Mutations in a minibinder against an AAA+ lid domain protein

The target was a eukaryotic AAA ATPase AAA+ lid domain-containing protein.

Target sequence: MNSFSNLEIPLPNEQARLDILKIHAAPIAKRGDIDYEAIVKLSDGFNGADMRNVCTEAGMFAIRVERDYVQEDDFSKAVRKVAESKKLESKLDYKAQGNS

Starting binder sequence: MSVAELERRLRKEQRALRFAQHMHELVAAGPDTEDARRPRRELRQLQREERREIRATRRALRRARAAQ

In silico complex, binder last:
């Protein structure tokens, strides 16, 4: 009985990330055309929770400037913010592991 | 402030509340993770603030209409 090592969930491929993004973005009020495929191309290595966070962060960008809708630029900023946060967390983990 | 200006403000405030409600529903529908807790708190607080603003604008609108 050693199948527990297979419980890791593979990272979603590009189409799966697109599907996840569209699902979470669907209820959000939007203005203009949003090229979700372009956003997904910036999301290499993202898991499903990261894709949900892109949508949450896009909405928060809009709220901070008192908009009641999201635009393409909100998603672009959101995906870059999530990517930078993952990069920073990776660096902090490496630093903590390697030094004392 | 004119009645027309107050009516425009009220519509904008109502749209902002609906948007915040939809964002809150999005975050609430996901798993209860640490990443979701801060946006939930912020969105709840934003909705409370928006509701207060709407109430104040409605009061101002009633007063402006009564003065005409």
């Amino acid at each position: 009985m050693n199948s527990f090592s297979n419980l890791e969930i593979p990272l979603p491929n590009e189409q799966a990330r697109l599907d996840i993004l569209k699902i979470h973005a669907a209820p959000i009020a939007k203005r203009g055309d949003i090229d979700y495929e372009a956003i997904v191309k910036l999301s290499d290595g993202f898991n499903g929770a990261d894709m949900r966070n892109v949508c949450t962060e896009a909405g928060m960008f809009a709220i901070r400037v008192e908009r009641d809708y999201v635009q393409e630029d909100d998603f672009s900023k959101a995906v870059r913010k999530v990517a930078e946060s993952k990069k920073l967390e990776s660096k902090l983990d490496y630093k903590a592991q390697g030094n004392s | 402030m004119s009645v027309a200006e107050l009516e425009r403000r009220l519509r904008k405030e109502q749209r902002a509340l609906r948007f915040a409600q939809h964002m809150h529903e999005l975050v609430a529908a996901g798993p209860d993770t640490e990443d979701a807790r801060r946006p939930r708190r912020e969105l709840r607080q934003l909705q409370r603030e928006e509701r207060r603003e709407i109430r104040a604008t409605r009061r101002a609108l009633r007063r402006a209409r009564a003065a005409q």

All structures and binding effects described here were computed, not measured.

The mutant R15Y/F19W/L26S left the binder's predicted hold on the target far looser than that of the starting design, which remained the template. In the binder's first helix, Arg15 had formed a salt bridge with target Asp68, Phe19 had nestled among target residues including Ile28, Ile63 and Tyr69, and Leu26 had lain against target His24, Ile28 and Cys55. The mutant could not be placed reliably, so lost charge, added bulk and lost nonpolar contact were all possible causes.

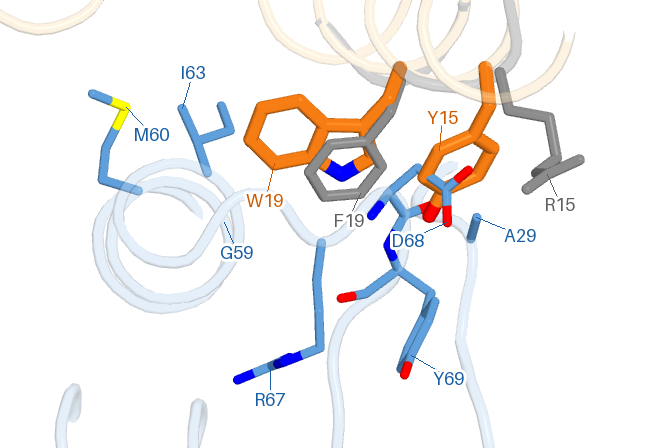
F19W and R15Y laid onto the template's pose, with old side chains gray, new ones orange, and target residues including Ile63, Asp68 and Tyr69 blue. Dashes in these pictures mark polar contacts in a single prediction; the text goes by what most predictions agree on, which may be fewer bonds.

The model said that F19W/H22E greatly weakened the interface, and the template was kept. Binder His22 had only grazed target Pro27, whereas Phe19 was well surrounded. No dependable pose emerged. The recurrence of Trp19 suggested that the larger ring fitted poorly, although it was never tested alone.

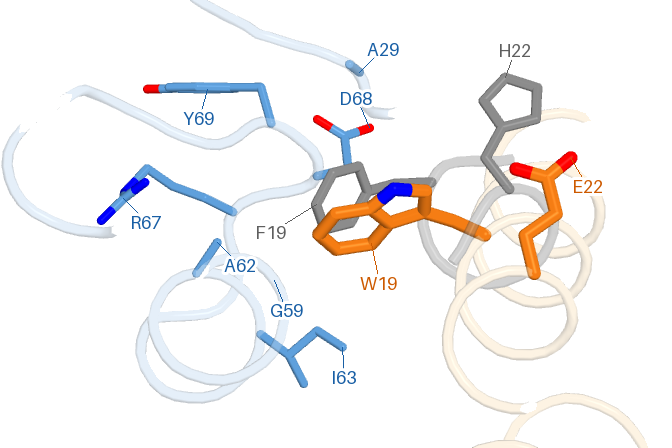
F19W and H22E near target Ala62, Ile63, Asp68 and Tyr69.

Modelled next was P39Q, which appeared to enhance binding greatly and became the template. In the binder's second helix, Pro39 had scarcely reached target Thr56, while Gln39 hydrogen bonded to target Asn53, Thr56 and Glu57. Binder Glu42 also gained a salt bridge to target Arg64. The benefit plausibly came from a side chain long enough to meet this surface, from removing a proline that constrained the helix, or from both.

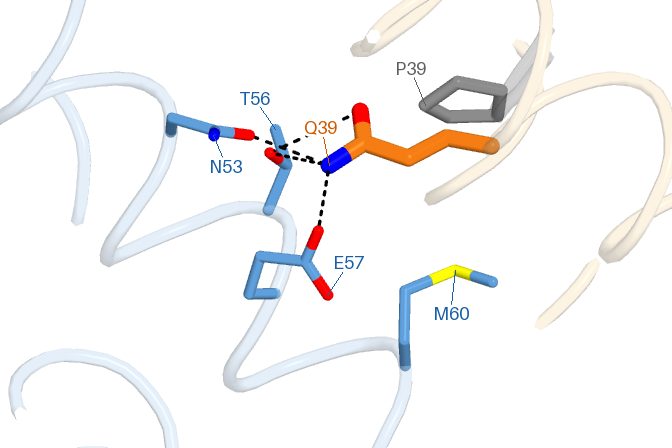
P39Q with target Asn53, Thr56, Glu57 and Met60.

F19I/D35E/L43M made the computed hold far looser than the template's and was discarded. Binder Phe19 had contacted target Ile28, Ile63 and Tyr69 among others, Asp35 had hydrogen bonded to target Asn53, and Leu43 had rested on target Met60. Each mutation preserved charge or nonpolar character, yet the mutant had no trustworthy pose from which to apportion blame.

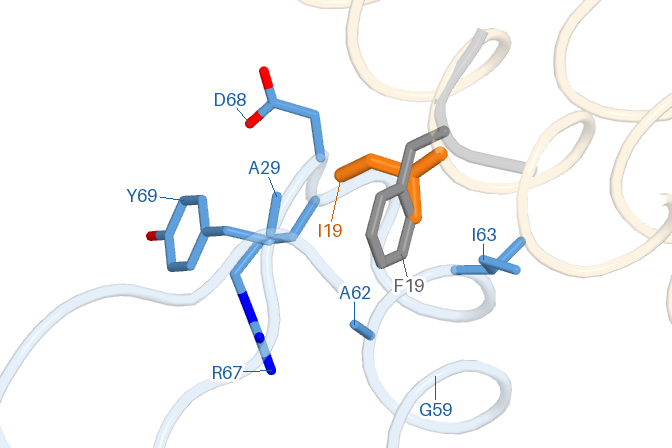
F19I laid onto the template's pose, near target Ile63, Asp68 and Tyr69.

According to the model, F19A/D35S greatly strengthened the interface, and both mutations were carried forward. Binder Ala19 retained only target Ile63 and Asp68 from the ring's former partners, and Ser35 merely brushed target Asn53, where aspartate had made a hydrogen bond. Elsewhere, binder Lys12 and Glu13 came close to target Glu66. These thinner contacts at the mutated sites did not explain the gain, and neither mutation could be credited separately.

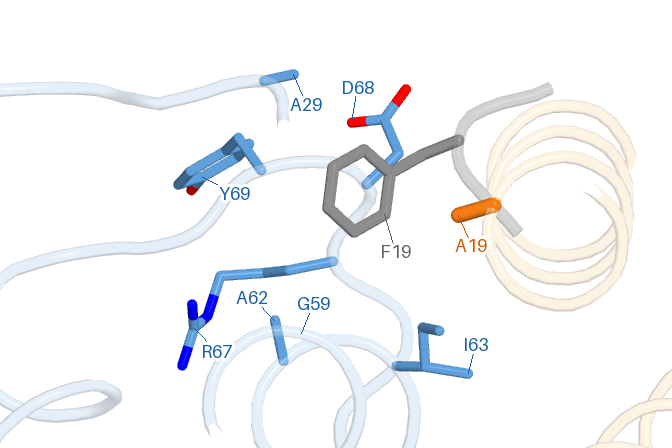
F19A beside target Gly59, Ile63, Asp68 and Tyr69.

When E50R was modelled, binding appeared essentially unaffected, and the template stood. Glu50, in the binder's second helix, had sat against the similarly charged target Glu66, and Arg50 turned that pairing into a salt bridge. However, binder Lys12 lost its contact with the same glutamate. The changes may have offset each other, and salt bridges open to water often contribute little.

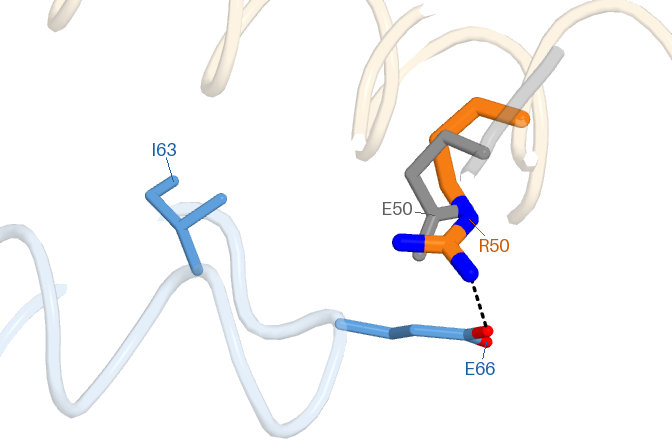
E50R with target Ile63 and Glu66.

E13L/A19F/E50L left the predicted hold tighter, and this mutant became the template. It removed the binder glutamates near target Glu66, with Leu13 now lying against that residue and Leu50 just skimming it and target Ile63. Binder Arg9 gained a salt bridge to target Glu66. The restored Phe19 reached target Ile28, Gly59 and Tyr69 in addition to alanine's partners. Relief of repulsion and fuller packing were both reasonable explanations, but their shares could not be separated.

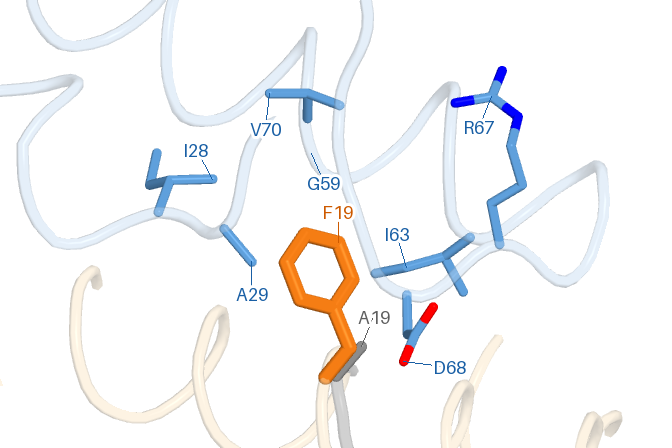
A19F among target Ile28, Gly59, Ile63 and Asp68.

The model indicated that L13Y/R15N left the interface about as strong as before, so the template was unchanged. Binder Tyr13 leaned on target Glu66 as leucine had, and Asn15 still touched target Asp68 but lacked arginine's salt bridge. Binder Lys12 replaced Arg9 as the charged partner of target Glu66. This end of the helix seemed able to rearrange its ion pairs at little cost.

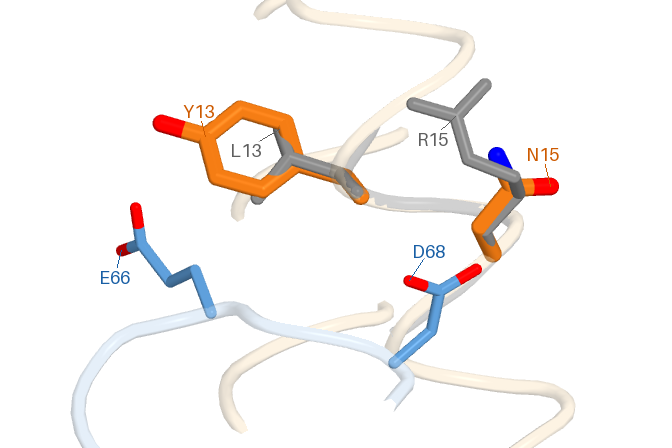
R15N and L13Y with target Glu66 and Asp68.

V27N, once modelled, appeared to make little difference to binding and was not retained. Binder Val27 had rested on target Thr56, whereas Asn27 made only glancing contact with it and target Arg52. New contacts, from binder Pro31 to target Arg52 and from binder Ser35 to target Asn53, may have made up for the lost packing.

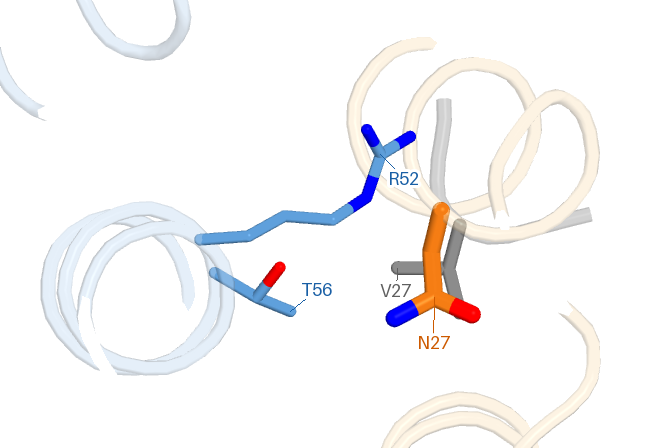
V27N beside target Arg52 and Thr56.

With K12T/F19N/E42W, the expected hold was far looser, and the template stayed. Binder Lys12 had touched target Glu66, Phe19 had occupied the site lined by target Ile28, Ile63 and Tyr69, and Glu42 had met target Met60 while pairing with target Arg64. The mutant's position was too uncertain to read contacts from. A polar amide probably suited the largely nonpolar site poorly, though the other mutations could also have contributed.

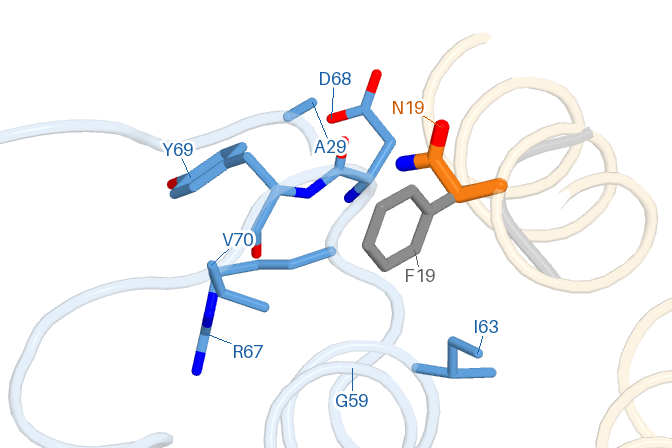
F19N laid onto the template's pose, near target Gly59, Ile63, Asp68 and Tyr69.

In the model, L26I left the strength of the interface intact, and it was not adopted. Both side chains lay against target Pro27, although binder Ile26 lacked the backbone hydrogen bond that Leu26 made to target Arg52. That bond seemed dispensable, at least with a similar nonpolar side chain in place.

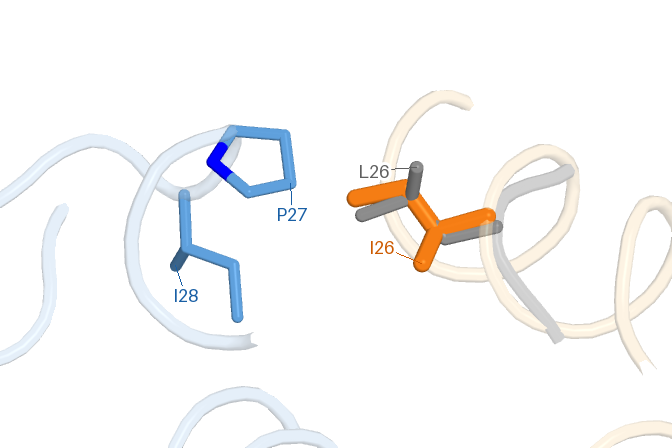
L26I with target Pro27 and Ile28.

The modelled mutant A16N/A20L appeared to impair binding and was set aside. In the binder's first helix, Ala16 had fitted against target Glu66 and Ala20 against target Ile63. The larger residues kept those partners, and Asn16 added a hydrogen bond to the backbone of target Glu66. However, binder Lys12 and Leu13 no longer packed against that residue, and binder Arg38 lost its salt bridge to target Glu57. Extra bulk at such close quarters may have shifted the binder's seating.

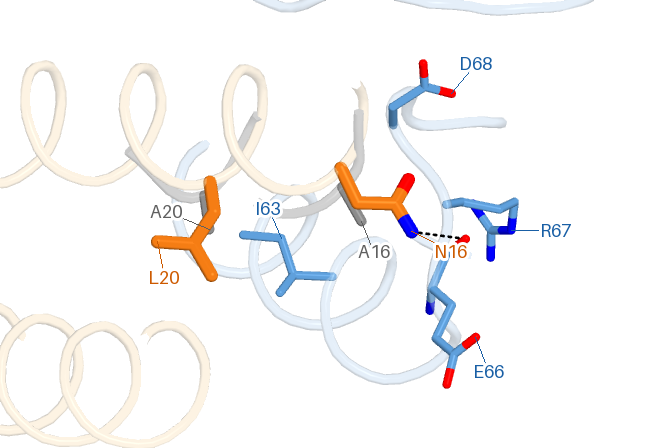
A16N and A20L near target Ile63, Glu66, Arg67 and Asp68.

F19K/L26W/S35N loosened the predicted hold greatly, leaving the template in place. Binder Lys19 kept target Ile63 and Asp68 but lost the ring's contacts with target Ile28, Gly59 and Tyr69. Binder Trp26 lay against target His24 and Arg52 instead of Pro27, while Asn35, like serine, hardly met target Asn53. Binder His22 also lost its hydrogen bond to the backbone of target Pro27. A charge in the ring's site was a likely liability, but the bulky tryptophan could not be excluded.

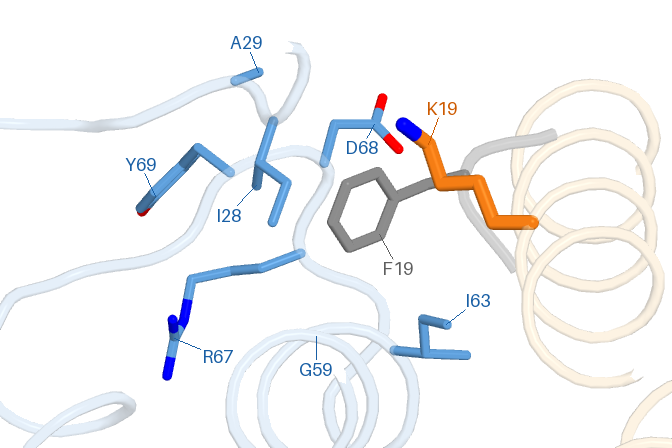
F19K among target Ile28, Gly59, Ile63, Asp68 and Tyr69.

The model said that Q39F left the interface about equally strong, and the template kept its glutamine. Binder Gln39 had hydrogen bonded to target Asn53 and Glu57 and touched target Thr56 and Met60. Phe39 spread across target Asn53, Thr56 and Glu57 without those bonds, suggesting that covering this patch mattered more than hydrogen bonding to it.

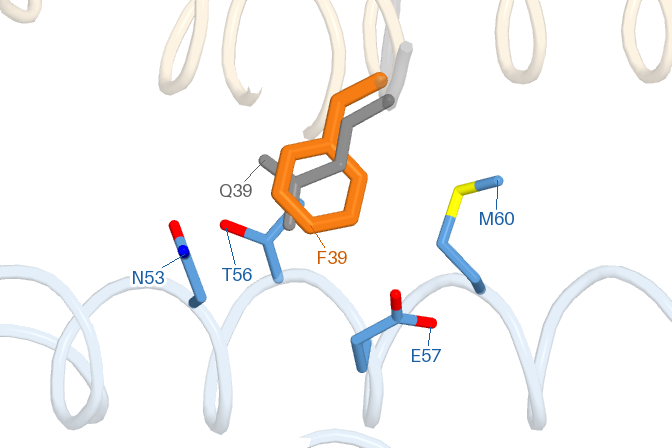
Q39F with target Asn53, Thr56, Glu57 and Met60.

R38K/Q39Y/L46V appeared in the calculation to leave binding unaffected and was not carried forward. Binder Lys38 preserved the salt bridge to target Glu57 without arginine's close approach to target Lys81. Binder Tyr39 covered target Asn53, Thr56 and Glu57, hydrogen bonding to the glutamate, and Val46 kept leucine's contact with target Ile63 but not Arg64. The second helix seemed to accept varied side chains over the same surface.

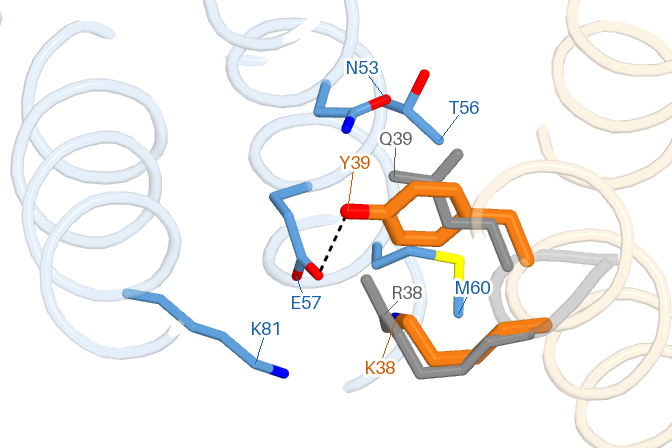
Q39Y and R38K near target Asn53, Thr56, Glu57 and Lys81.

L46D left the computed hold much as it was, and the template again stood. Binder Leu46 had lain against target Ile63 and Arg64, and Asp46 still touched the isoleucine while forming a salt bridge with the arginine. The new ion pair may have roughly repaid the cost of putting a charge beside a nonpolar residue.

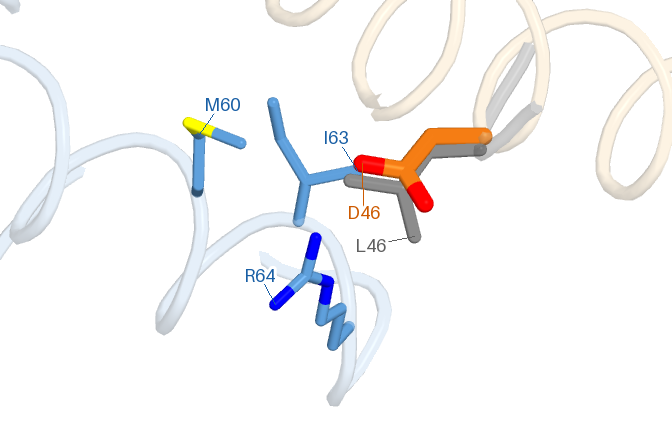
L46D with target Met60, Ile63 and Arg64.

By the model's account, F19I greatly weakened the interface, and it was rejected. Binder Ile19 still touched target Ile63, Asp68 and Tyr69 but no longer reached Ile28 or Gly59. Binder Lys12 and Ala16 lost target Glu66, and binder His22 lost its bond to the backbone of target Pro27. Here the damage traced to position 19 alone. Since alanine had been accommodated in an earlier template, lost volume was probably not the whole explanation. The β-branched isoleucine may have disturbed the helix's seating in a way that a flat ring or a methyl group did not.

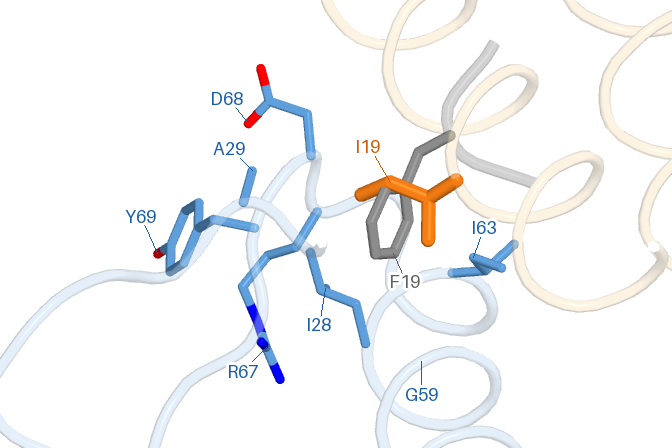
F19I among target Ile28, Gly59, Ile63, Asp68 and Tyr69.

The best design overall carried E13L/D35S/P39Q/E50L relative to the start and ranked far above it, with a confidently predicted interface.

Final binder sequence: MSVAELERRLRKLQRALRFAQHMHELVAAGPDTESARRQRRELRQLQRELRREIRATRRALRRARAAQ

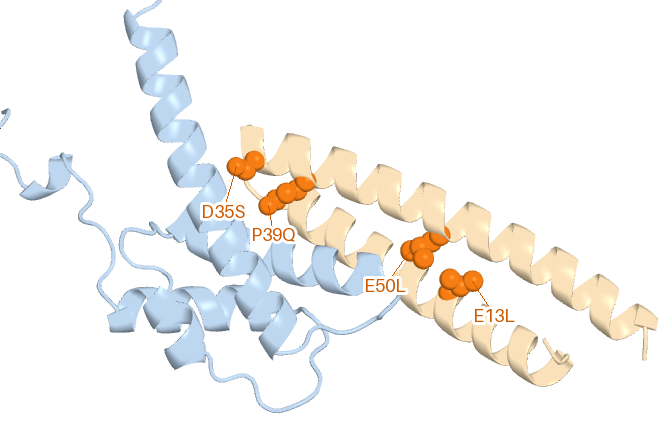
The whole final complex, with the target pale blue, the binder pale orange and side chains that differ from the start as orange spheres.

The predictions favored a first helix seated closely on target Ile28, Gly59, Ile63 and Tyr69, with binder Phe19 in that site and the nonpolar Met23 alongside. Isoleucine at binder position 19 was harmful by itself, and every mutant with tryptophan, asparagine or lysine there fared far worse, though each carried other mutations. Alanine was the only alternative seen in an improved design. Small residues were preferred at binder positions 16 and 20, where enlarging both cost predicted binding. Around target Glu66, the favored design had leucines rather than glutamates at binder positions 13 and 50, with basic residues nearby, although reversing the charge at 50 alone gained nothing.

On the second helix, the predictions favored avoiding proline at binder position 39 and covering target Asn53, Thr56 and Glu57 with glutamine or an aromatic ring. Binder Arg38 and Glu42 paired with target Glu57 and Arg64 respectively, and binder Leu43 rested on target Met60. Serine at binder position 35 accompanied a large predicted gain but was never tested alone. Binder positions 15, 26, 27, 38 and 46 each accepted a substitution with little predicted effect, making them more forgiving places to vary than the closely fitted surface around Phe19.